# Substitutions in a nanobody against an ArsR-type protein

The target is an HTH arsR-type domain-containing protein from the Microgenomates group.

Target sequence (possibly one domain of the protein): MSFFLKILSEENRLRLLKELSKKENCVCDLVKSTKLSQSLISHHIADLKDFGLIKGREVGPRTYYSLTRKGQKVVQILGEVEV

Starting nanobody (numbered sequentially, as is the target): QVQLVESGGGLVQAGGSLRLSCAVSGRVSDEFVFGWFRQAPGKEREFVAGILPEYGITYVADSAKGRFTISRDNAKNSVYLQMDSLKPEDTALYYCAARSLESDGPLWRPEAYAYWGQGTQVTVSS

This is the structural model for those sequences.
């Protein structure tokens, strides 16, 4: 796995956290705001859930994601981060 | 409780590379955050890079962006700072530091870090 691909993956995870700090999002919202593919976003969402940084709320056929208290703390200690 | 020991410093010519290592031992939490700081003579301690290893998140200060990379190897309980394209301005004593996620303060603030190593000297000649 190349060093470049690893850094890009971590940066995308940070971008998703930043979007989720603004408001609750479904995957479709995140596709629109980040222009990342749905499959990539779904992969990162699964990881962020497993880390305990985000939580899901099911509304019909969609799941809306938001930051947990731990997720909010992670975003806070990072301060301003350029993506 | 947590001990940090830096190594890998030395004398290098401008444009060269060094890899600093920070051996981490003791009672380490999965939620620990690690940072590299540096202090040049007559200057205050300056943030260089940080890592939140449980979340795969790294951050590098603007002065080092594109030249330095922070990483972790859980198998060896080490944190690394790869330094490329070194400049004389990078000359400093480099410290490894650790903090909990729950500590107050931003990633770049030294006062947020509870554990510090003794430092390793990096000297970049022109």
């Amino acid at each position: 796995m190349s060093f470049f691909l690893k850094i890009l993956s971590e940066e995308n995870r940070l971008r998703l956290l930043k979007e989720l700090s603004k408001k609750e999002n479904c995957v479709c919202d995140l596709v629109k705001s980040t222009k990342l593919s749905q499959s990539l976003i779904s992969h990162h969402i699964a990881d962020l859930k497993d880390f305990g940084l985000i939580k899901g709320r099911e509304v019909g056929p969609r799941t809306y994601y938001s930051l947990t208290r731990k997720g909010q703390k992670v975003v806070q200690i990072l301060g301003e981060v350029e993506v | 409780q947590v001990q940090l020991v830096e190594s890998g410093g030395g004398l290098v010519q401008a444009g060269g590379s060094l890899r600093l290592s920070c051996a981490v031992s003791g009672r380490v939490s999965d939620e620990f955050v690690f940072g590299w700081f540096r202090q040049a003579p007559g200057k205050e301690r300056e943030f260089v890079a940080g890592i939140l290893p449980e979340y795969g998140i790294t951050y590098v200060a603007d002065s080092a962006k594109g030249r330095f990379t922070i990483s972790r190897d859980n198998a060896k309980n080490s944190v690394y700072l790869q330094m490329d394209s070194l400049k004389p301005e990078d000359t400093a004593l480099y410290y490894c530091a650790a903090r909990s996620l729950e500590s107050d303060g931003p990633l770049w603030r030294p006062e947020a870090y509870a554990y510090w190593g003794q430092g390793t000297q990096v000297t970049v000649s022109s």

Every structure and every change in binding described here is computed, not measured.

## 1. L101I

Q: Suppose we introduce L101I in CDR3. What happens to binding?

A: Predicted binding stays put, so the starting design remains the running best. The binder's Leu101 rests against the target's helical Lys70, Lys73 and Val74. Isoleucine, branched nearer the backbone, only grazes this helix, yet the looser fit carries no evident cost.

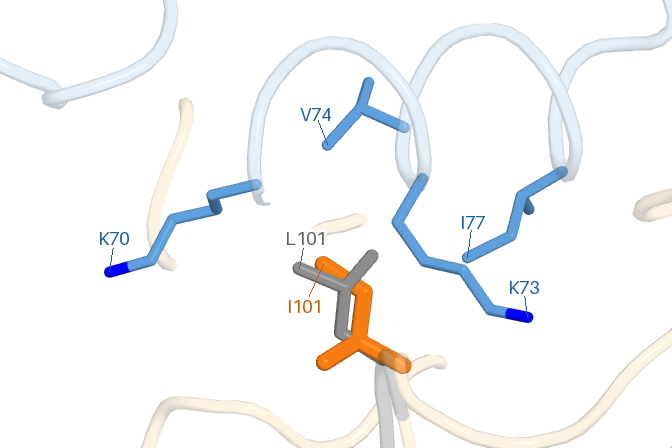
L101I, with the old side chain in gray, the new one in orange and the target's Lys70, Lys73, Val74 and Ile77 in blue. Throughout, dashed lines are the polar contacts of just the one model drawn; the text counts only contacts that most of the models share.

## 2. S103V

Q: Would ordering S103V give us a better binder?

A: No, the prediction is an equivalent binder, and we keep the starting design. In CDR3, Ser103 makes a backbone hydrogen bond to the target's Lys73, whereas valine merely brushes the target's Ile77. The binder's Thr58 also loses its hydrogen bond to target Glu10, while Leu101 gains contact with target Ile77. These shifts may cancel.

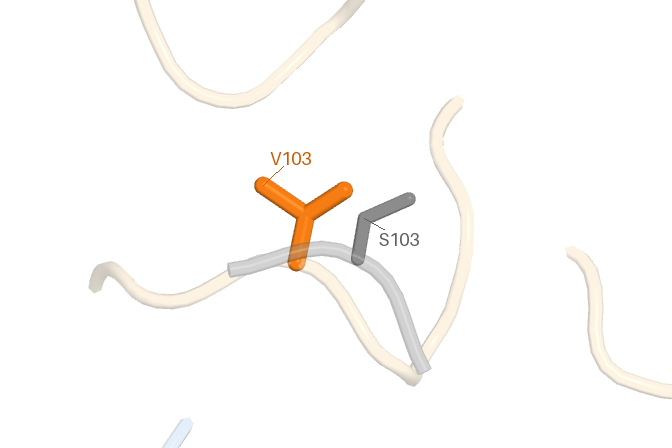
S103V, with no target residue near enough to be drawn.

## 3. L52K/G56I/P106W

Q: Should we prioritize L52K/G56I/P106W?

A: No, predicted binding falls sharply, and we set it aside. The variant cannot be placed on the target with confidence. In CDR2, Leu52 had covered the target's Val74 and Ile77, an unwelcoming surface for a charge. The binder's Gly56 and Pro106 had made only glancing contacts, but replacing them could reshape both loops. Any of these substitutions might be responsible.

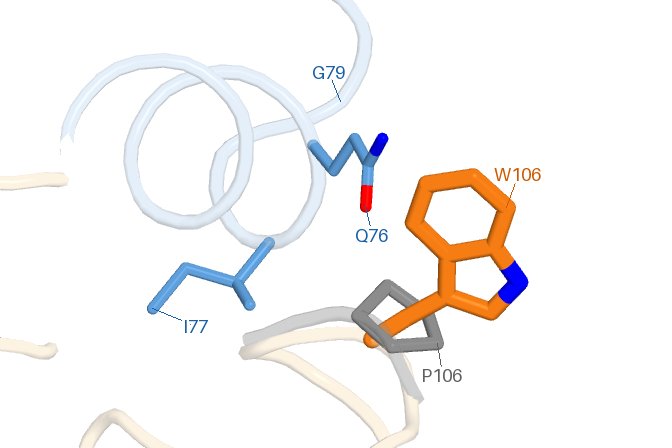
P106W laid onto the earlier design's pose, near the target's Gln76, Ile77 and Gly79.

## 4. L101F

Q: What is L101F likely to do to binding?

A: It is predicted to enhance it, and this variant becomes the running best. Phenylalanine keeps leucine's contacts with the target's Lys70, Lys73 and Val74 and extends to Ile77. A broad ring plausibly suits this mix of aliphatic side chains and lysine stems. Nearby, the binder's Leu107 settles against target Ile77 and Glu102 gains a backbone hydrogen bond to target Lys73, although the binder's Arg99 now lies close to that like-charged lysine.

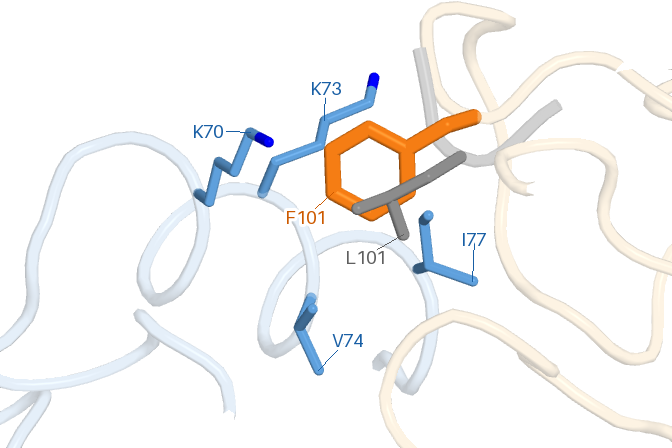
L101F beside the target's Lys70, Lys73, Val74 and Ile77.

## 5. F101I/S103Y/L107I

Q: If we introduce F101I/S103Y/L107I in CDR3, how does binding respond?

A: Predicted binding decreases, so the L101F design stays. Of the ring's target contacts, Ile101 retains only Val74. The binder's Tyr103 loses serine's backbone bond to target Lys73, and Ile107 shifts its packing from target Ile77 to Leu78. A new salt bridge from the binder's Glu102 to target Arg69 apparently cannot offset the thinner coverage of the helix.

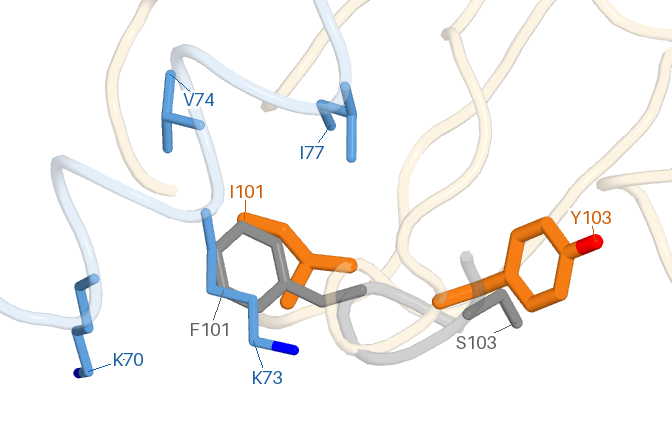
F101I/S103Y with the target's Lys70, Lys73, Val74 and Ile77.

## 6. F101M/E102R

Q: Would F101M/E102R make a better binder than the running best?

A: No, a worse one is predicted, and we drop it. On the target, flexible Met101 holds only Ile77. The binder's Arg102 gives up the backbone bond to target Lys73 and brings a positive charge toward it. In CDR1, Glu31 also loses its salt bridge to target Lys70. Either substitution could account for the decline.

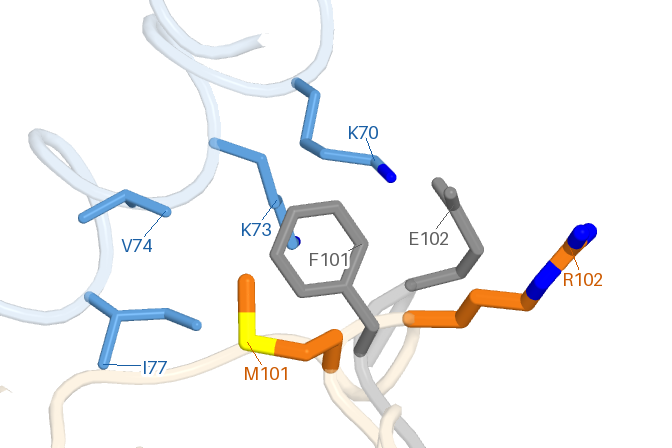
F101M/E102R with the target's Lys70, Lys73, Val74 and Ile77.

## 7. W108I

Q: Does W108I deserve priority?

A: Yes, predicted binding rises, and W108I joins the running best. The bulky CDR3 tryptophan scarcely reaches the target's Val81, while isoleucine lies against Glu80 in the same terminal loop. The binder's Pro106 now touches that glutamate too, and Arg109 forms a salt bridge with it. The smaller residue seems to let the loops approach, even as the bridge from the binder's Glu31 to target Lys70 is lost.

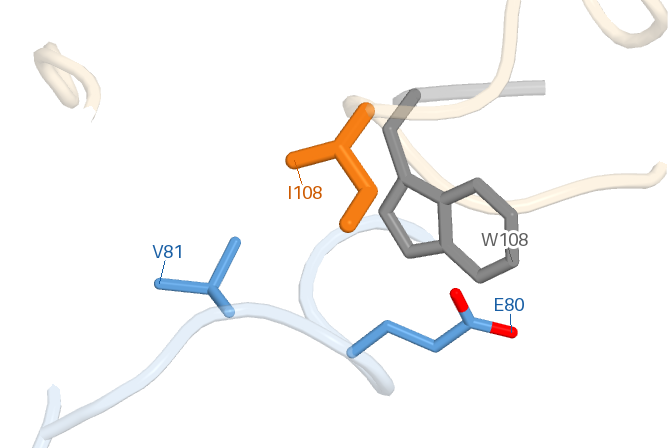
W108I near the target's Glu80 and Val81.

## 8. D104Y/L107V/R109Y

Q: What should we expect from D104Y/L107V/R109Y in CDR3?

A: Much weaker predicted binding, so the running best stands. The binder's Asp104 and Arg109 had formed salt bridges with the target's Lys73 and Glu80, respectively. Neutral tyrosines cannot do so, although Tyr109 still hydrogen-bonds to that glutamate. Val107 adds contact with target Leu78, but the framework's Lys65 loses a bridge to target Glu11. Lost charge pairing is a plausible cause, though nothing here isolates it.

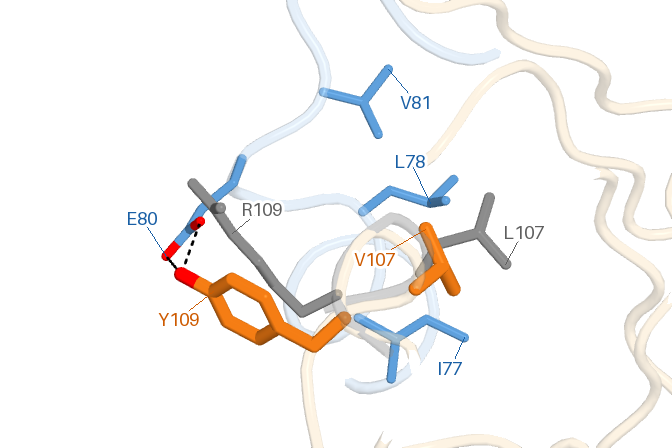
L107V/R109Y with the target's Ile77, Leu78, Glu80 and Val81.

## 9. E54A/P106K

Q: Suppose we introduce E54A/P106K. What happens to binding?

A: Predicted binding increases, and both substitutions are carried forward. In CDR2, residue 54 only skims the target's Phe51 before and after. In CDR3, Lys106 extends proline's contact with target Glu80 to Gly79, placing a positive charge near the acidic tail. The binder's Glu31 regains its bridge to target Lys70, while Asp104 loses its bridge to target Lys73. Lys106 shows the clearer change, but the credit cannot be divided.

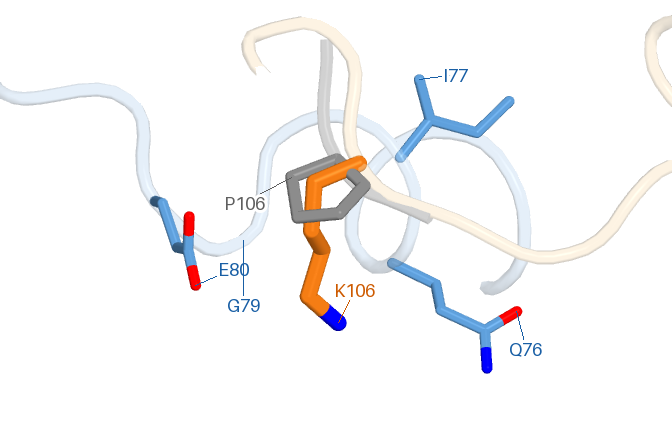
P106K beside the target's Gln76, Ile77, Gly79 and Glu80.

## 10. R109I

Q: Would ordering R109I get us a better binder?

A: No, a worse binder is predicted, so Arg109 stays. Isoleucine cannot reproduce its salt bridge with the target's Glu80 and finds no lasting contact. The binder's neighboring Ile108 also slips off that glutamate, suggesting that the charge pair holds this end of CDR3 in place.

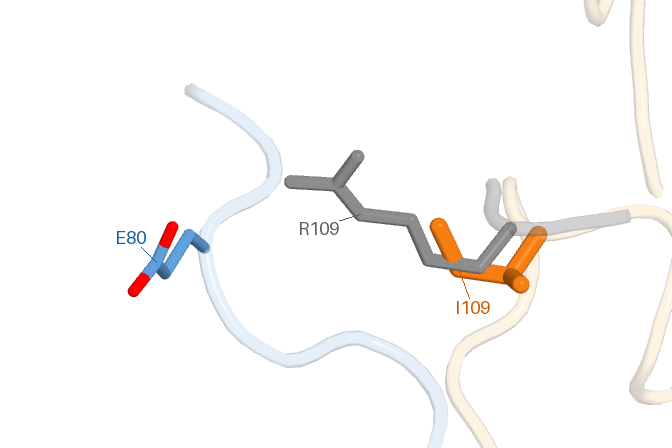
R109I near the target's Glu80.

## 11. G56R/F101Y/L107R

Q: Should G56R/F101Y/L107R be a priority?

A: No, predicted binding drops steeply, and the running best is retained. No reliable binding pose emerges. The binder's Gly56 had made a backbone hydrogen bond to target Arg13, while Phe101 and Leu107 both lay against target Ile77. Adding a hydroxyl and a charge at that nonpolar patch could be costly, as could putting an arginine beside Arg13.

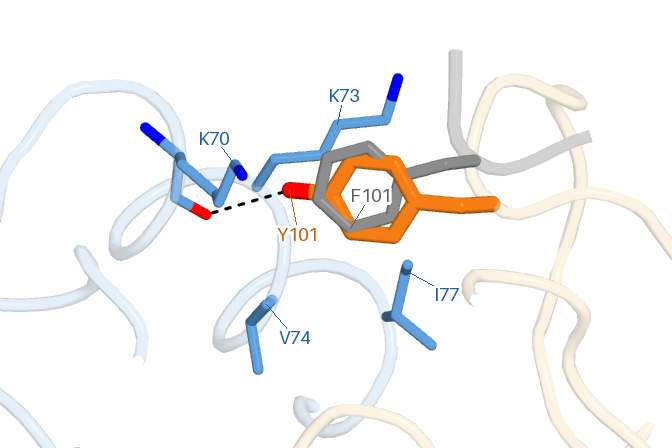
F101Y with the target's Lys70, Lys73, Val74 and Ile77.

## 12. F101L

Q: What is F101L likely to do to binding?

A: It is predicted to diminish it, so we keep Phe101. Leucine here sits against only the target's Ile77, leaving Lys70, Lys73 and Val74. The binder's Asp104 recovers its bridge to target Lys73, evidently without making up the difference. This reversal supports the idea that the ring's breadth matters.

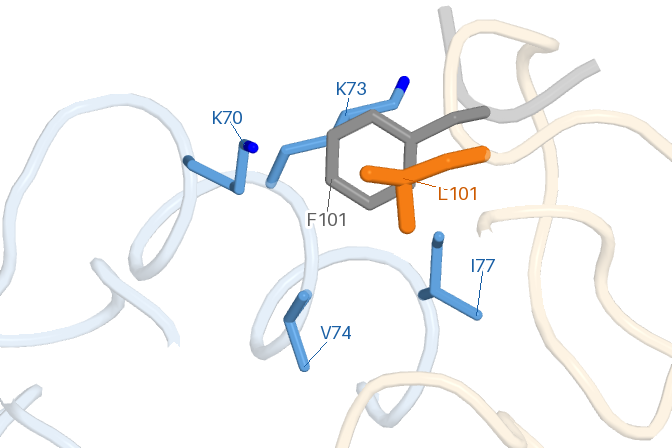
F101L beside the target's Lys70, Lys73, Val74 and Ile77.

## 13. Y55D/F101L/G105L

Q: If we introduce Y55D/F101L/G105L, how does binding respond?

A: Predicted binding decreases greatly, and the variant is discarded. In CDR2, Tyr55 nestles among the target's Phe51, Leu53, Lys70 and Val74, whereas short, charged aspartate makes no stable contact. The binder's Leu101 misses target Ile77, and Leu105, like glycine, hardly meets it. Since F101L alone costs less, the emptied tyrosine site is a likely contributor, though G105L may also strain CDR3.

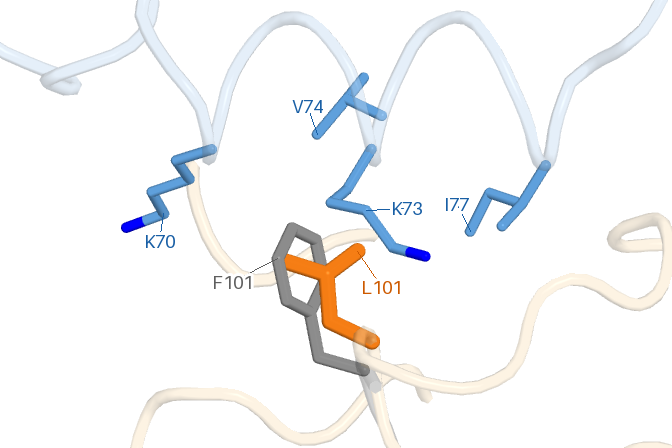
F101L in this variant, with the target's Lys70, Lys73, Val74 and Ile77.

## 14. L107I

Q: Would L107I give us a better binder than we have now?

A: No, it is predicted to be worse, and Leu107 remains. Isoleucine preserves both the backbone pairing and the packing with the target's Ile77, and even adds Leu78. However, the binder's Lys106 and Ile108 come away from target Glu80, and Lys65 loses its bridge to target Glu11. Branching next to the backbone may shift the loop, trading a local gain for losses elsewhere.

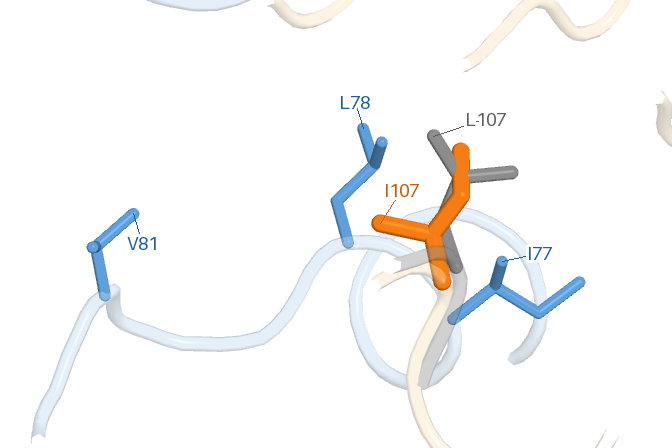
L107I with the target's Ile77, Leu78 and Val81.

## 15. D104N

Q: Is there a reason to prioritize D104N?

A: Not particularly: predicted binding is essentially unchanged, and Asp104 stays. In the running best, this CDR3 aspartate only brushes the target's Lys73, and asparagine does the same. With no salt bridge to break, removing the charge appears to cost little.

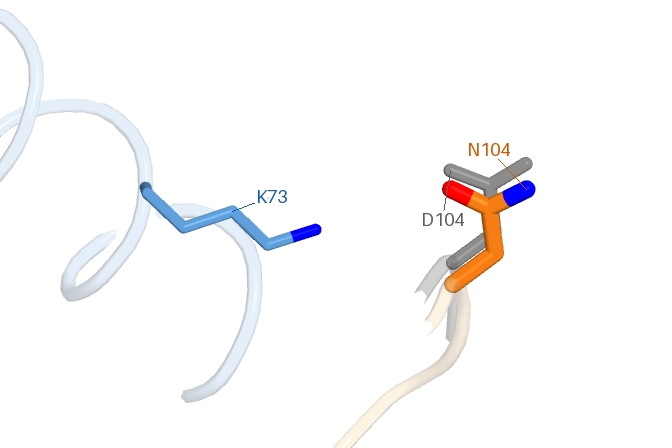
D104N near the target's Lys73.

## 16. L52W/E102Q/D104W

Q: What should we expect from L52W/E102Q/D104W?

A: A large loss of predicted binding, so none is adopted. The complex can no longer be modelled confidently. Tryptophan may be too large for the binder's Leu52 site against target Val74 and Ile77. The other substitutions remove negative charges near target Lys73 and add further bulk, so the cause remains open.

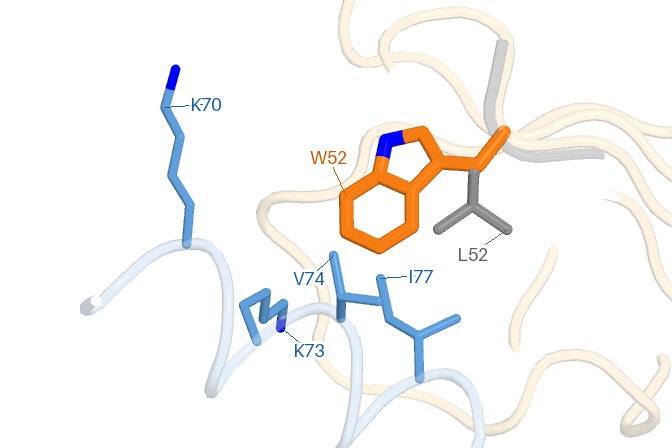
L52W laid onto the earlier design's pose, with the target's Lys70, Lys73, Val74 and Ile77.

## 17. E102T

Q: Suppose we introduce E102T. What happens to binding?

A: Predicted binding holds about level, and the running best is unchanged. The binder's Glu102 makes a backbone hydrogen bond to the target's Lys73, which threonine only grazes. Neither that bond nor this negative charge seems essential.

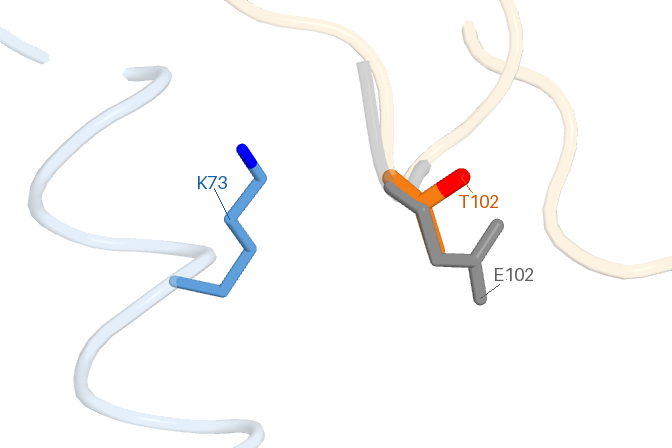
E102T near the target's Lys73.

## 18. L52I/G56K/E111S

Q: Would ordering L52I/G56K/E111S give us a better binder?

A: Yes, a better binder is predicted, and it becomes the running best. In CDR2, Lys56 keeps glycine's backbone bond to target Arg13 and adds packing against target Phe51, probably through its hydrocarbon stem. The binder's Ile52 touches less than leucine did, and residue 111 in CDR3 has no steady contact either way. Elsewhere, the binder's Tyr55, Tyr59 and Asp104 gain a backbone bond, packing and a salt bridge with target Arg13, Leu14 and Lys73, respectively. No single substitution can claim the gain.

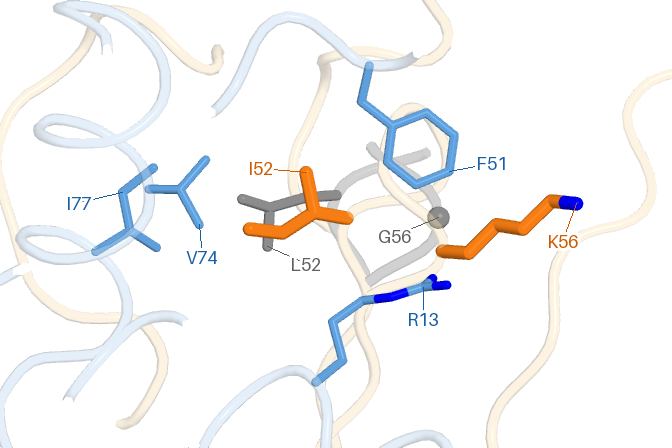
L52I/G56K with the target's Arg13, Phe51, Val74 and Ile77.

## 19. Y55G

Q: Should we prioritize Y55G?

A: No, predicted binding falls sharply, and Tyr55 is kept. Without it, no trustworthy pose is found. Glycine removes the ring seated among the target's Phe51, Leu53, Lys70 and Val74, and may loosen the backbone that bonds to target Arg13. Because this substitution comes alone, it points to Tyr55 as an anchor.

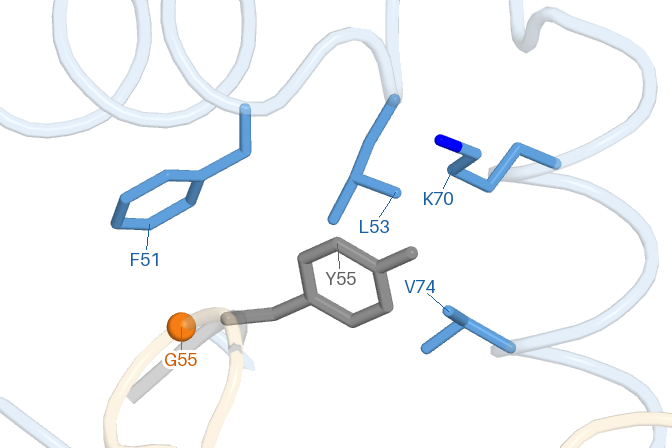
Y55G laid onto the earlier design's pose, with the target's Phe51, Leu53, Lys70 and Val74.

## What this target wants

The best design overall is variant 18, which carries L52I/E54A/G56K/L101F/P106K/W108I/E111S. Its interface is modelled confidently, and it is predicted to bind far better than the starting nanobody.

Final sequence: QVQLVESGGGLVQAGGSLRLSCAVSGRVSDEFVFGWFRQAPGKEREFVAGIIPAYKITYVADSAKGRFTISRDNAKNSVYLQMDSLKPEDTALYYCAARSFESDGKLIRPSAYAYWGQGTQVTVSS

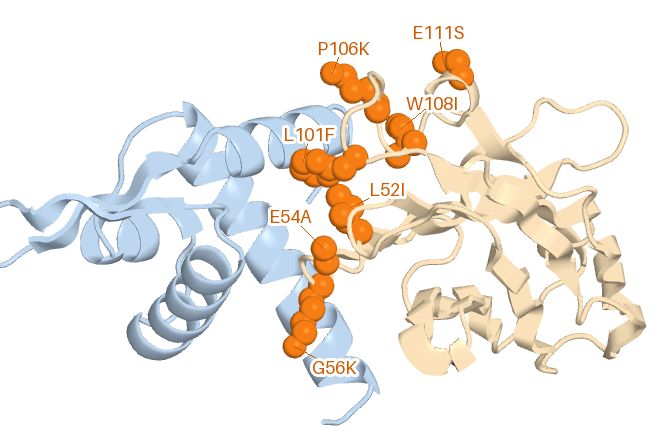
The final complex, with the target in pale blue, the binder in pale orange and the side chains that differ from the start as orange spheres.

The predictions favor two aromatic anchors on the binder: Tyr55 among the target's Phe51, Leu53, Lys70 and Val74, and Phe101 across the target's Lys70, Lys73, Val74 and Ile77. Beside these, they favor leucine at binder position 107, lying against target Ile77 and pairing with its backbone.

At the target's Glu80, the predictions favor a salt bridge from the binder's Arg109 and isoleucine rather than tryptophan at 108. The binder's Lys106 and Lys56 add contacts around target Glu80 and Phe51, respectively, although each arrives with other substitutions. Binder positions 102, 103 and 104 are more forgiving, each tolerating a modestly sized neutral replacement.

The predictions argue against stripping the ring from binder position 55 or 101, removing the charge at 109, or branching near the backbone at 107. Charged or very bulky residues at 52 and arginine at 107 are also suspect, but only on the evidence of combined substitutions.